Single and paired replacements in a minibinder against an HNH endonuclease motif protein

The target, an HNH endonuclease signature motif containing protein from Chromobacteriaceae, is modelled with this sequence: MYKKYLEVAWMNVTEFVPLDLNSLSENIQITSTLEEWPAADDAKPRTPHFVNYKTYSQVERRGDGGFVVRITYKHDNNLHIQYEDALWGVSTIVIPQGAHSGEASWKGVDTEKYDGTVQWTWRDKEEEKRTRSSKTVVDRNQLRFRHALLSLDKCCGITGETTERALEAAHIVPVAEDGMEWLENGILLRADLHRLYDKHLFTIQPDGKVKLQGELSDAYIELLKDKRLPTSVLIRVKAALEVANSLAQV

The starting minibinder has 91 residues: MKKKIKRKILAFRFWLEVLVGIPESDRQPRRRRRRYFRQFKRRIKRFIKKISKEEKREFKKQLIKRLERLRDEHGVNDDFFKEILKFLKKI

Folding the sequences together gives this model.
Amino acid sequence: MYKKYLEVAWMNVTEFVPLDLNSLSENIQITSTLEEWPAADDAKPRTPHFVNYKTYSQVERRGDGGFVVRITYKHDNNLHIQYEDALWGVSTIVIPQGAHSGEASWKGVDTEKYDGTVQWTWRDKEEEKRTRSSKTVVDRNQLRFRHALLSLDKCCGITGETTERALEAAHIVPVAEDGMEWLENGILLRADLHRLYDKHLFTIQPDGKVKLQGELSDAYIELLKDKRLPTSVLIRVKAALEVANSLAQV
Amino acid sequence: MKKKIKRKILAFRFWLEVLVGIPESDRQPRRRRRRYFRQFKRRIKRFIKKISKEEKREFKKQLIKRLERLRDEHGVNDDFFKEILKFLKKI
């Protein structure tokens, strides 16, 4: 295990990148490690699962004496990981001279969903152990769920909204009723409609039709009137809809 | 049978159907099935600790019956199905 590393706080995972700035060369192979936690559960202590990625890096020297490190994630170098179980692309880590933190950015190959800039921080192994929390595991599982749904559905299941930042992954059967973070239990909803669904102000019938349940403004009534899920979404989630509606009657 | 047990049986029967229905030839084959099964097992183990021996026996019976019906209706009897059945028999 490496003593010091960059911890990169990606929106969906925490990554550990071992780097030795004194030995960087133009083309180096780095094994970066993603921390994968089991789903949140109060029955057993949680233990992280570490997934190692073999990567190649390109290194540029900065004018201030620091570095820009571009790390390439290719499936061909990681055949132990199923193609669909990971993100492939390039991370760019900007390391100003003497910095203890800085910016890292992601550019995906298959999707732009996770493209963006986050922060990295120099860490050591003992400091890392103290800062771990169950919130990080929950956030990772939720983002994996969202990522998979965005890949499949691409839009709000009710309105067709395609602006990804306006969309959330909604559980059809809620977590309190042992709803799993599985594709068969998920739909994409506009964030406001996700809130209405969770508050039971509308339901989705087993045939995919939206049914109004509570007090809604005229604007929401008009928006939701005569709406139904697309057929492709309905086929995937029909059983979850049946369970959710049956649970309301038990 | 108590309402909470009926609700859990309803939910877990659905999750069994999902597990059996994940095709091996899909874009997310063995890793997705393994992840789902791991989560399924954890949820069941947590639940059965909270119920009586008699309730556990009925819960187990209902899930095994459902799994065997899925096998008979769809002709599924691969190694993954056998793993699920073995787990349900052991709890």
């Amino acid at each position: 295990m490496y003593k010091k590393y960059l911890e990169v706080a990606w929106m969906n995972v925490t990554e550990f990148v071992p780097l030795d700035l004194n030995s960087l060369s133009e083309n180096i192979q780095i094994t970066s490690t993603l921390e994968e936690w089991p789903a949140a559960d109060d029955a057993k202590p949680r233990t992280p699962h570490f997934v190692n990625y073999k990567t190649y890096s390109q290194v540029e020297r900065r004018g201030d004496g620091g570095f820009v490190v571009r790390i390439t994630y290719k499936h061909d170098n990681n055949l132990h990981i199923q193609y669909e179980d990971a993100l492939w692309g390039v991370s760019t880590i900007v390391i100003p001279q003497g910095a203890h933190s800085g910016e890292a950015s992601w550019k995906g190959v298959d999707t732009e969903k996770y493209d963006g800039t986050v922060q990295w921080t120099w860490r050591d192994k003992e400091e890392e152990k103290r800062t771990r929390s169950s919130k990080t595991v929950v956030d990772r599982n939720q983002l994996r769920f969202r990522h998979a749904l965005l890949s499949l559905d691409k839009c709000c299941g009710i309105t067709g909204e395609t602006t990804e930042r306006a969309l959330e992954a909604a559980h059809i059967v809620p977590v309190a009723e042992d709803g799993m973070e599985w594709l068969e239990n998920g739909i994409l909803l506009r964030a406001d409609l996700h809130r209405l669904y969770d508050k039971h102000l509308f339901t989705i019938q087993p045939d995919g039709k939206v049914k109004l349940q509570g007090e809604l403004s005229d604007a929401y009534i008009e928006l939701l009137k005569d709406k139904r899920l697309p057929t492709s979404v309905l086929i995937r989630v029909k059983a979850a809809l049946e369970v959710a509606n049956s649970l309301a009657q038990v | 049978m108590k309402k909470k047990i009926k609700r859990k049986i309803l939910a877990f029967r659905f999750w069994l159907e999902v597990l059996v229905g994940i095709p091996e030839s899909d874009r997310q084959p063995r890793r997705r099935r393994r992840r789902y099964f791991r989560q399924f097992k954890r949820r069941i183990k947590r639940f059965i600790k909270k119920i009586s021996k008699e309730e556990k026996r009925e819960f187990k019976k209902q899930l095994i019956k459902r799994l065997e019906r899925l096998r008979d209706e769809h002709g599924v009897n691969d190694d993954f199905f056998k793993e699920i059945l073995k787990f349900l028999k052991k709890i």

The site centres on a target loop from Val173 to Asn185, which mixes acidic side chains with the hydrophobic Met180 and Trp182. Beside it lie a helical stretch from Ala239 to Leu247 and the terminal Val250. The binder engages this surface with its first two helices. All structures and effects on binding described here are computed, not measured. Each step is compared with the template, the best design up to that point.

Step 1 makes A11V in the first helix, where the binder's Ala11 only grazes target Glu177 and Val243. The replacement is predicted to be advantageous and is carried forward. The binder shifts, and Val11 rests against target Val173, Asp178 and Leu247. Its extra methyl groups probably fill hydrophobic space that alanine leaves open.

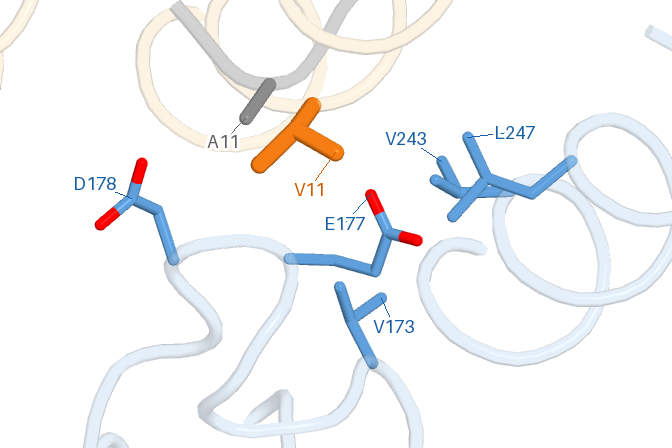
A11V near target Val173, Glu177, Asp178, Val243 and Leu247, with the old side chain in gray, the new one in orange and target residues in blue. In every panel, a dashed line is a polar contact in that particular model; only those that persist from model to model count as bonds in the text.

Step 2 combines F12Y/Q28E. In the template, Phe12 has no stable contact with the target, and Gln28 in the second helix touches target Tyr114. The pair is predicted to be advantageous, so both replacements are kept. Tyr12 lies against target Asp178 and hydrogen-bonds to it, while Glu28 still touches Tyr114. A hydroxyl facing a carboxylate is a plausible source of the gain, but neither replacement is tested alone.

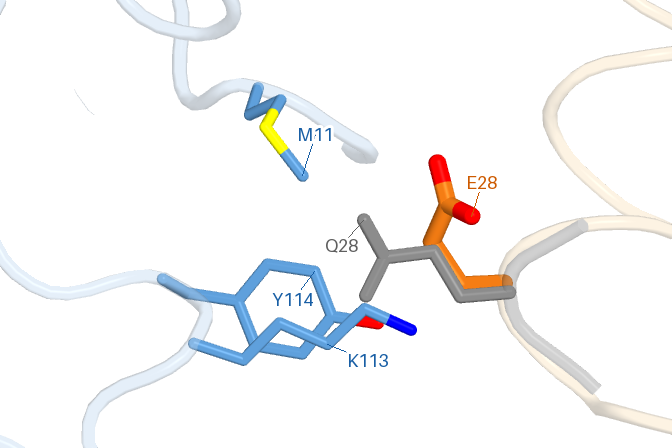
Q28E beside target Met11, Lys113 and Tyr114.

Step 3, F14L, alters a first-helix residue that contacts target Glu184, Ala239, Ala240 and Val243. This is also predicted to be advantageous, and the template now carries A11V/F12Y/F14L/Q28E. Leu14 gives up Glu184 but retains the contacts with the target helix. A smaller aliphatic group may fit this patch of short, nonpolar side chains more easily than a rigid ring.

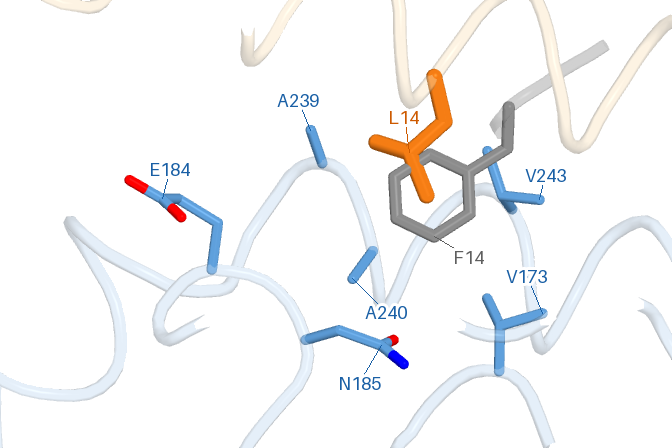
F14L among target Val173, Glu184, Asn185, Ala239, Ala240 and Val243.

In step 4, R27P replaces a second-helix arginine that has no persistent target contact in the template. The change is predicted to be damaging and is dropped. Pro27 makes no lasting contact either, but the binder moves and its Trp15 loses target Val173, Gly179 and Asn185. Proline lacks a backbone amide hydrogen and may disturb the helix enough to alter the fit elsewhere.

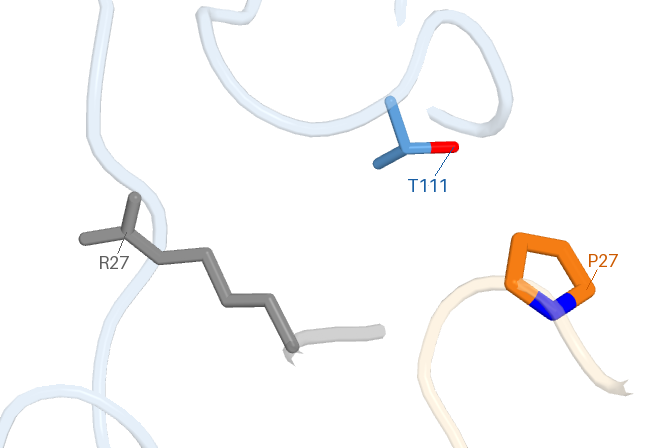
R27P near target Thr111, with the old binder superimposed on the new pose.

Step 5 introduces W15N. The binder's Trp15 spans target Val173, Gly179, Met180, Trp182 and Asn185 and hydrogen-bonds to the backbone of Asp178. The replacement is predicted to be tolerated, with no clear gain, so Trp15 stays. Asn15 reaches only Trp182, while binder Leu10 and Val11 pick up target Ser246 and Glu177. The contacts do not readily explain why so large a loss costs so little.

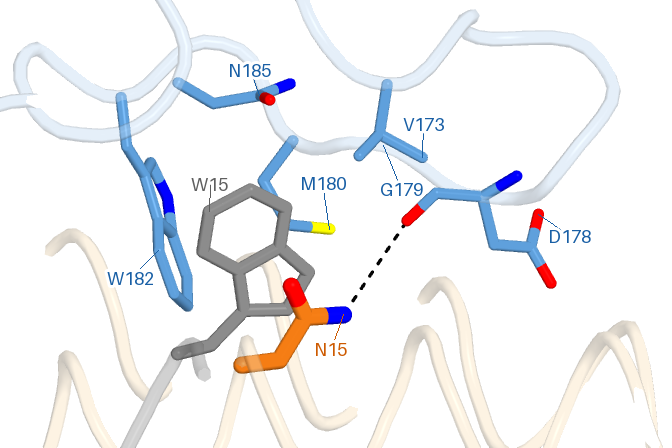
W15N with target Val173, Asp178, Gly179, Met180, Trp182 and Asn185.

F40M, in step 6, changes a second-helix residue that lies against target Trp182. It is predicted to be tolerated, and the template stands. Met40 maintains the same contact, which suggests that a flexible hydrophobic chain can substitute for the ring here.

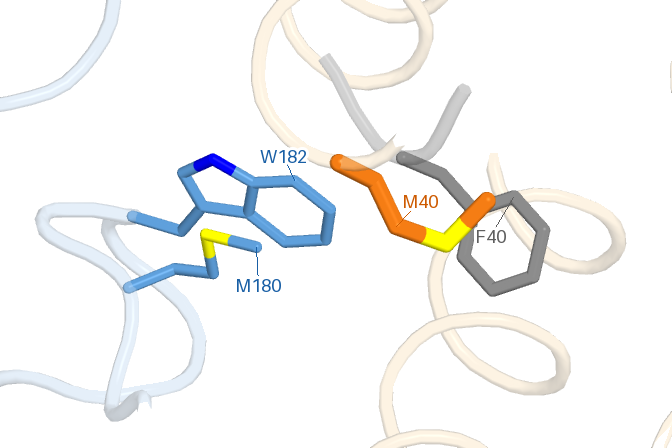
F40M next to target Met180 and Trp182.

Step 7 returns to the binder's Trp15 and its broad contact with the target loop, this time with W15V. The replacement is predicted to be severely damaging and is discarded. Like asparagine, valine reaches only target Trp182, so the missing indole cannot alone account for the result. Here the binder also shifts, pulling its Val11 off target Val173 and Leu247 and its Arg7 away from Val250. Branching close to the backbone may prevent a fit that asparagine still allows.

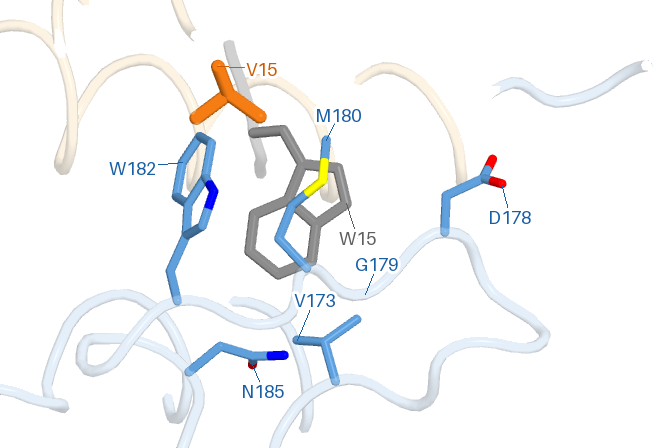
W15V with target Val173, Asp178, Gly179, Met180, Trp182 and Asn185.

Step 8 tests R7M in the first helix. Arg7 forms a salt bridge with target Glu177, lies along Leu247 and Val250, and hydrogen-bonds to their backbones. The change is predicted to be strongly damaging, and arginine is retained. Met7 holds no stable contact, and in the altered pose binder Lys3, Val11 and Tyr12 also lose contacts. Methionine has no charge or hydrogen-bond donor in its side chain, so it probably cannot bridge the acidic loop and the target's terminus.

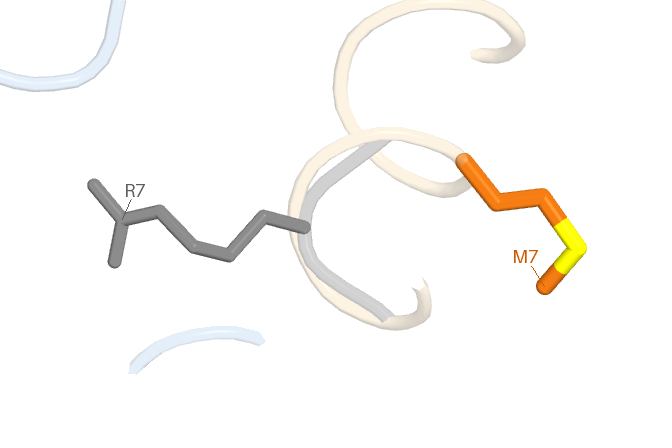
R7M with the old binder superimposed on the new pose and no target residue near enough to draw.

Step 9 makes K3R near the start of the first helix, where Lys3 touches target Val250. Although conservative, it is predicted to be damaging and is not kept. Arg3 adds a hydrogen bond to the Val250 backbone, but the binder moves. Its Trp15 loses target Val173, and its Arg43 loses a hydrogen bond to Gly179 and a salt bridge to Glu181. These losses may outweigh the new bond.

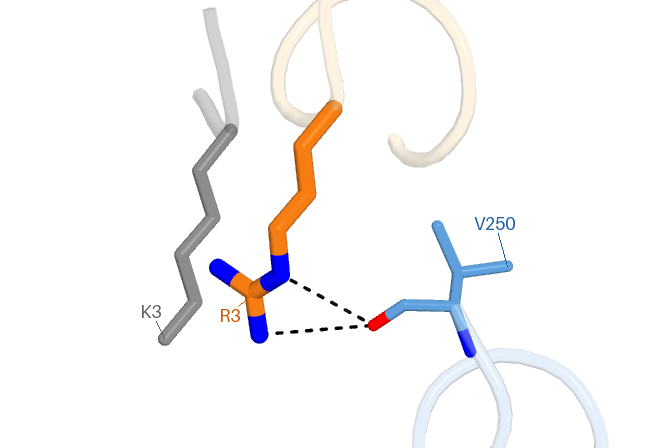
K3R beside target Val250.

Step 10 pairs L14I/R30K. The binder's Leu14 contacts target Ala239, Ala240 and Val243, whereas Arg30 in the second helix has no consistent partner on the target. Together the replacements are predicted to be damaging, and neither is adopted. Ile14 no longer reaches Ala240, and Lys30 remains unengaged. Isoleucine may match the patch less well, although its effect cannot be separated from that of R30K.

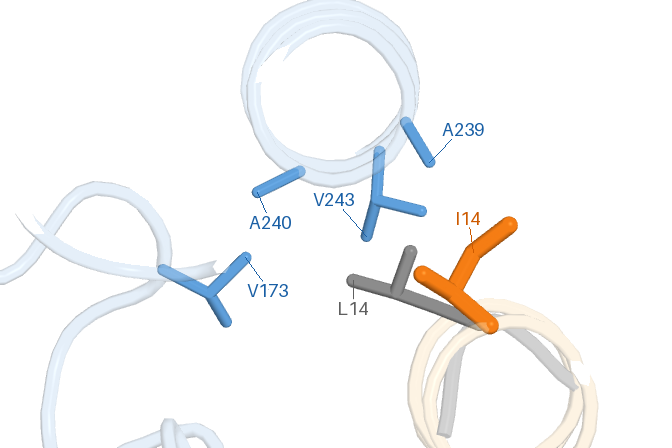
L14I with target Val173, Ala239, Ala240 and Val243.

In step 11, F40Y adds a hydroxyl to the binder ring that rests against target Trp182. It is predicted to be tolerated, leaving the template unchanged. Tyr40 touches both Trp182 and Met180, while binder Arg43 loses some contact with target Asp178. As with methionine, covering Trp182 appears to be sufficient.

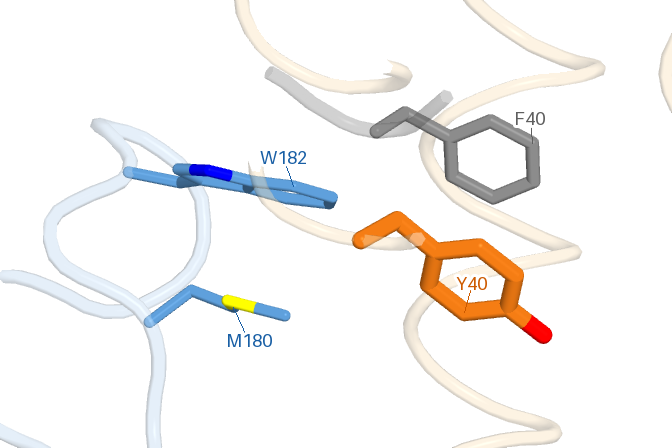
F40Y next to target Met180 and Trp182.

Step 12, R32Y, replaces a second-helix arginine that forms a salt bridge with target Glu184. The replacement is predicted to be damaging and is set aside. Tyr32 only brushes target Asn12, Leu87 and Tyr114, and the binder shifts so that its Leu14 loses target Val243. The neutral ring probably offers too little in exchange for the charge pair.

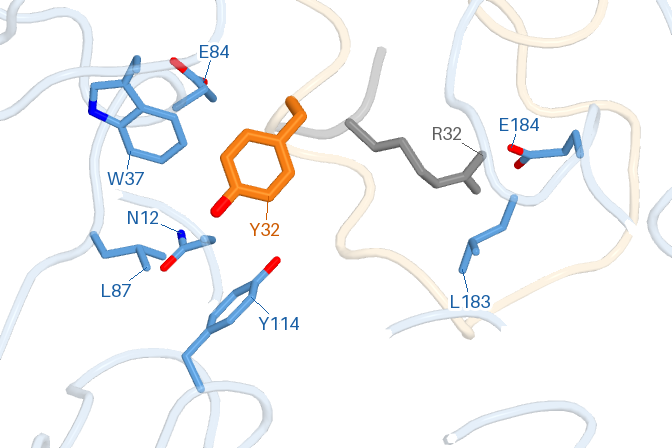
R32Y among target Asn12, Trp37, Glu84, Leu87, Tyr114, Leu183 and Glu184.

Step 13 makes R35K in the second helix, where Arg35 lies against target Arg144 despite their like charges. This is predicted to be damaging, so Arg35 remains. Lys35 makes no sustained contact, and binder Trp15 and Arg43 lose some of their hold on the target loop. Guanidinium groups can stack on one another, which may give arginine a contact that lysine cannot reproduce.

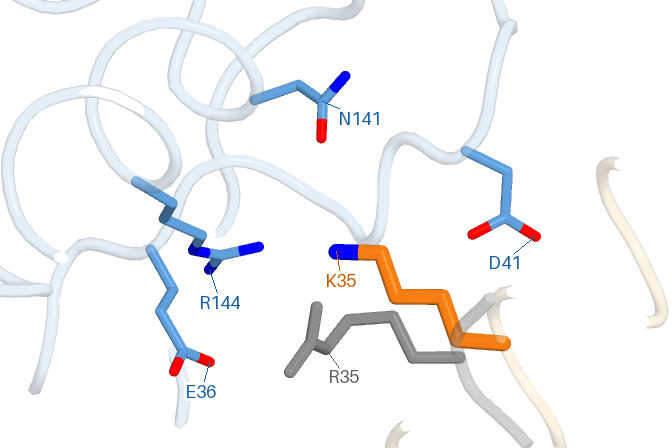
R35K near target Glu36, Asp41, Asn141 and Arg144.

Step 14 introduces Y36W in the same helix. Tyr36 rests against target Trp182 and hydrogen-bonds to Glu184 and the backbone of Leu183. The larger ring is predicted to be damaging and is not retained. Trp36 touches Met180 and Trp182 but makes neither hydrogen bond, and the pose changes. The tyrosine hydroxyl probably positions the helix in a way that extra hydrophobic surface does not.

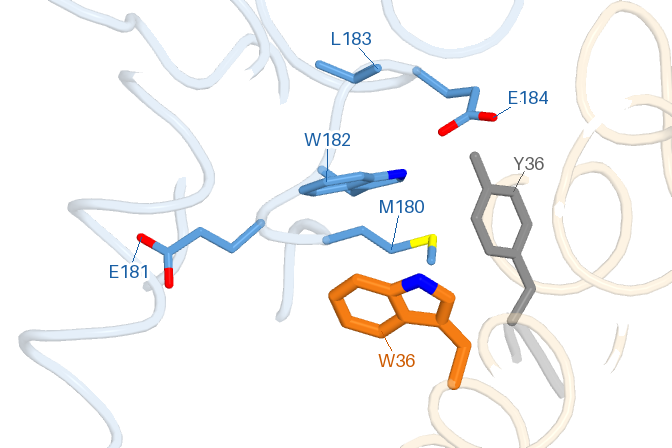
Y36W with target Met180, Glu181, Trp182, Leu183 and Glu184.

The best design overall is the step 3 template, A11V/F12Y/F14L/Q28E. It is predicted to bind far better than the starting design, and its interface is modelled with confidence. Its sequence is: MKKKIKRKILVYRLWLEVLVGIPESDREPRRRRRRYFRQFKRRIKRFIKKISKEEKREFKKQLIKRLERLRDEHGVNDDFFKEILKFLKKI

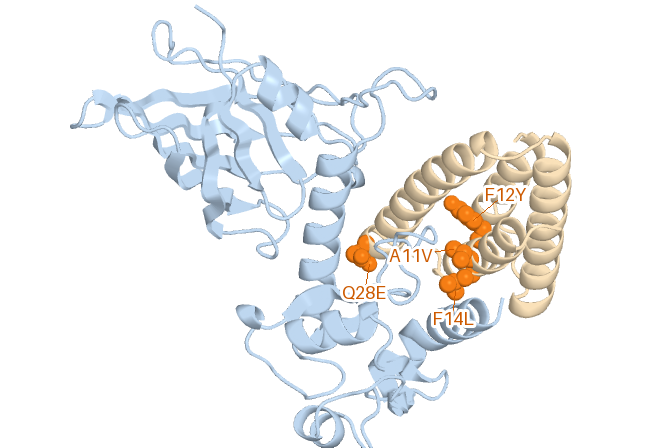
The final complex, with the target in pale blue, the binder in pale orange and side chains that differ from the start as orange spheres.

For this target, the predictions favor modest aliphatic side chains on the binder's first helix: Val11 against target Val173 and Leu247, and Leu14 against Ala239, Ala240 and Val243. They favor binder Arg7 and Arg32 opposite target Glu177 and Glu184, with Lys3 beside Val250 and Arg35 beside Arg144. Tyrosine suits binder position 36, where it hydrogen-bonds to the target loop, and possibly position 12, though the evidence there is shared with Glu28. Around target Trp182, binder position 40 accepts phenylalanine, methionine or tyrosine, and position 15 accepts tryptophan or asparagine.

The predictions weigh most heavily against losing the binder's Arg7 or placing valine at position 15. They also disfavor proline at 27, tyrosine at 32, tryptophan at 36, the L14I/R30K pair, and exchanges between lysine and arginine at 3 and 35, where preserving the charge is not enough.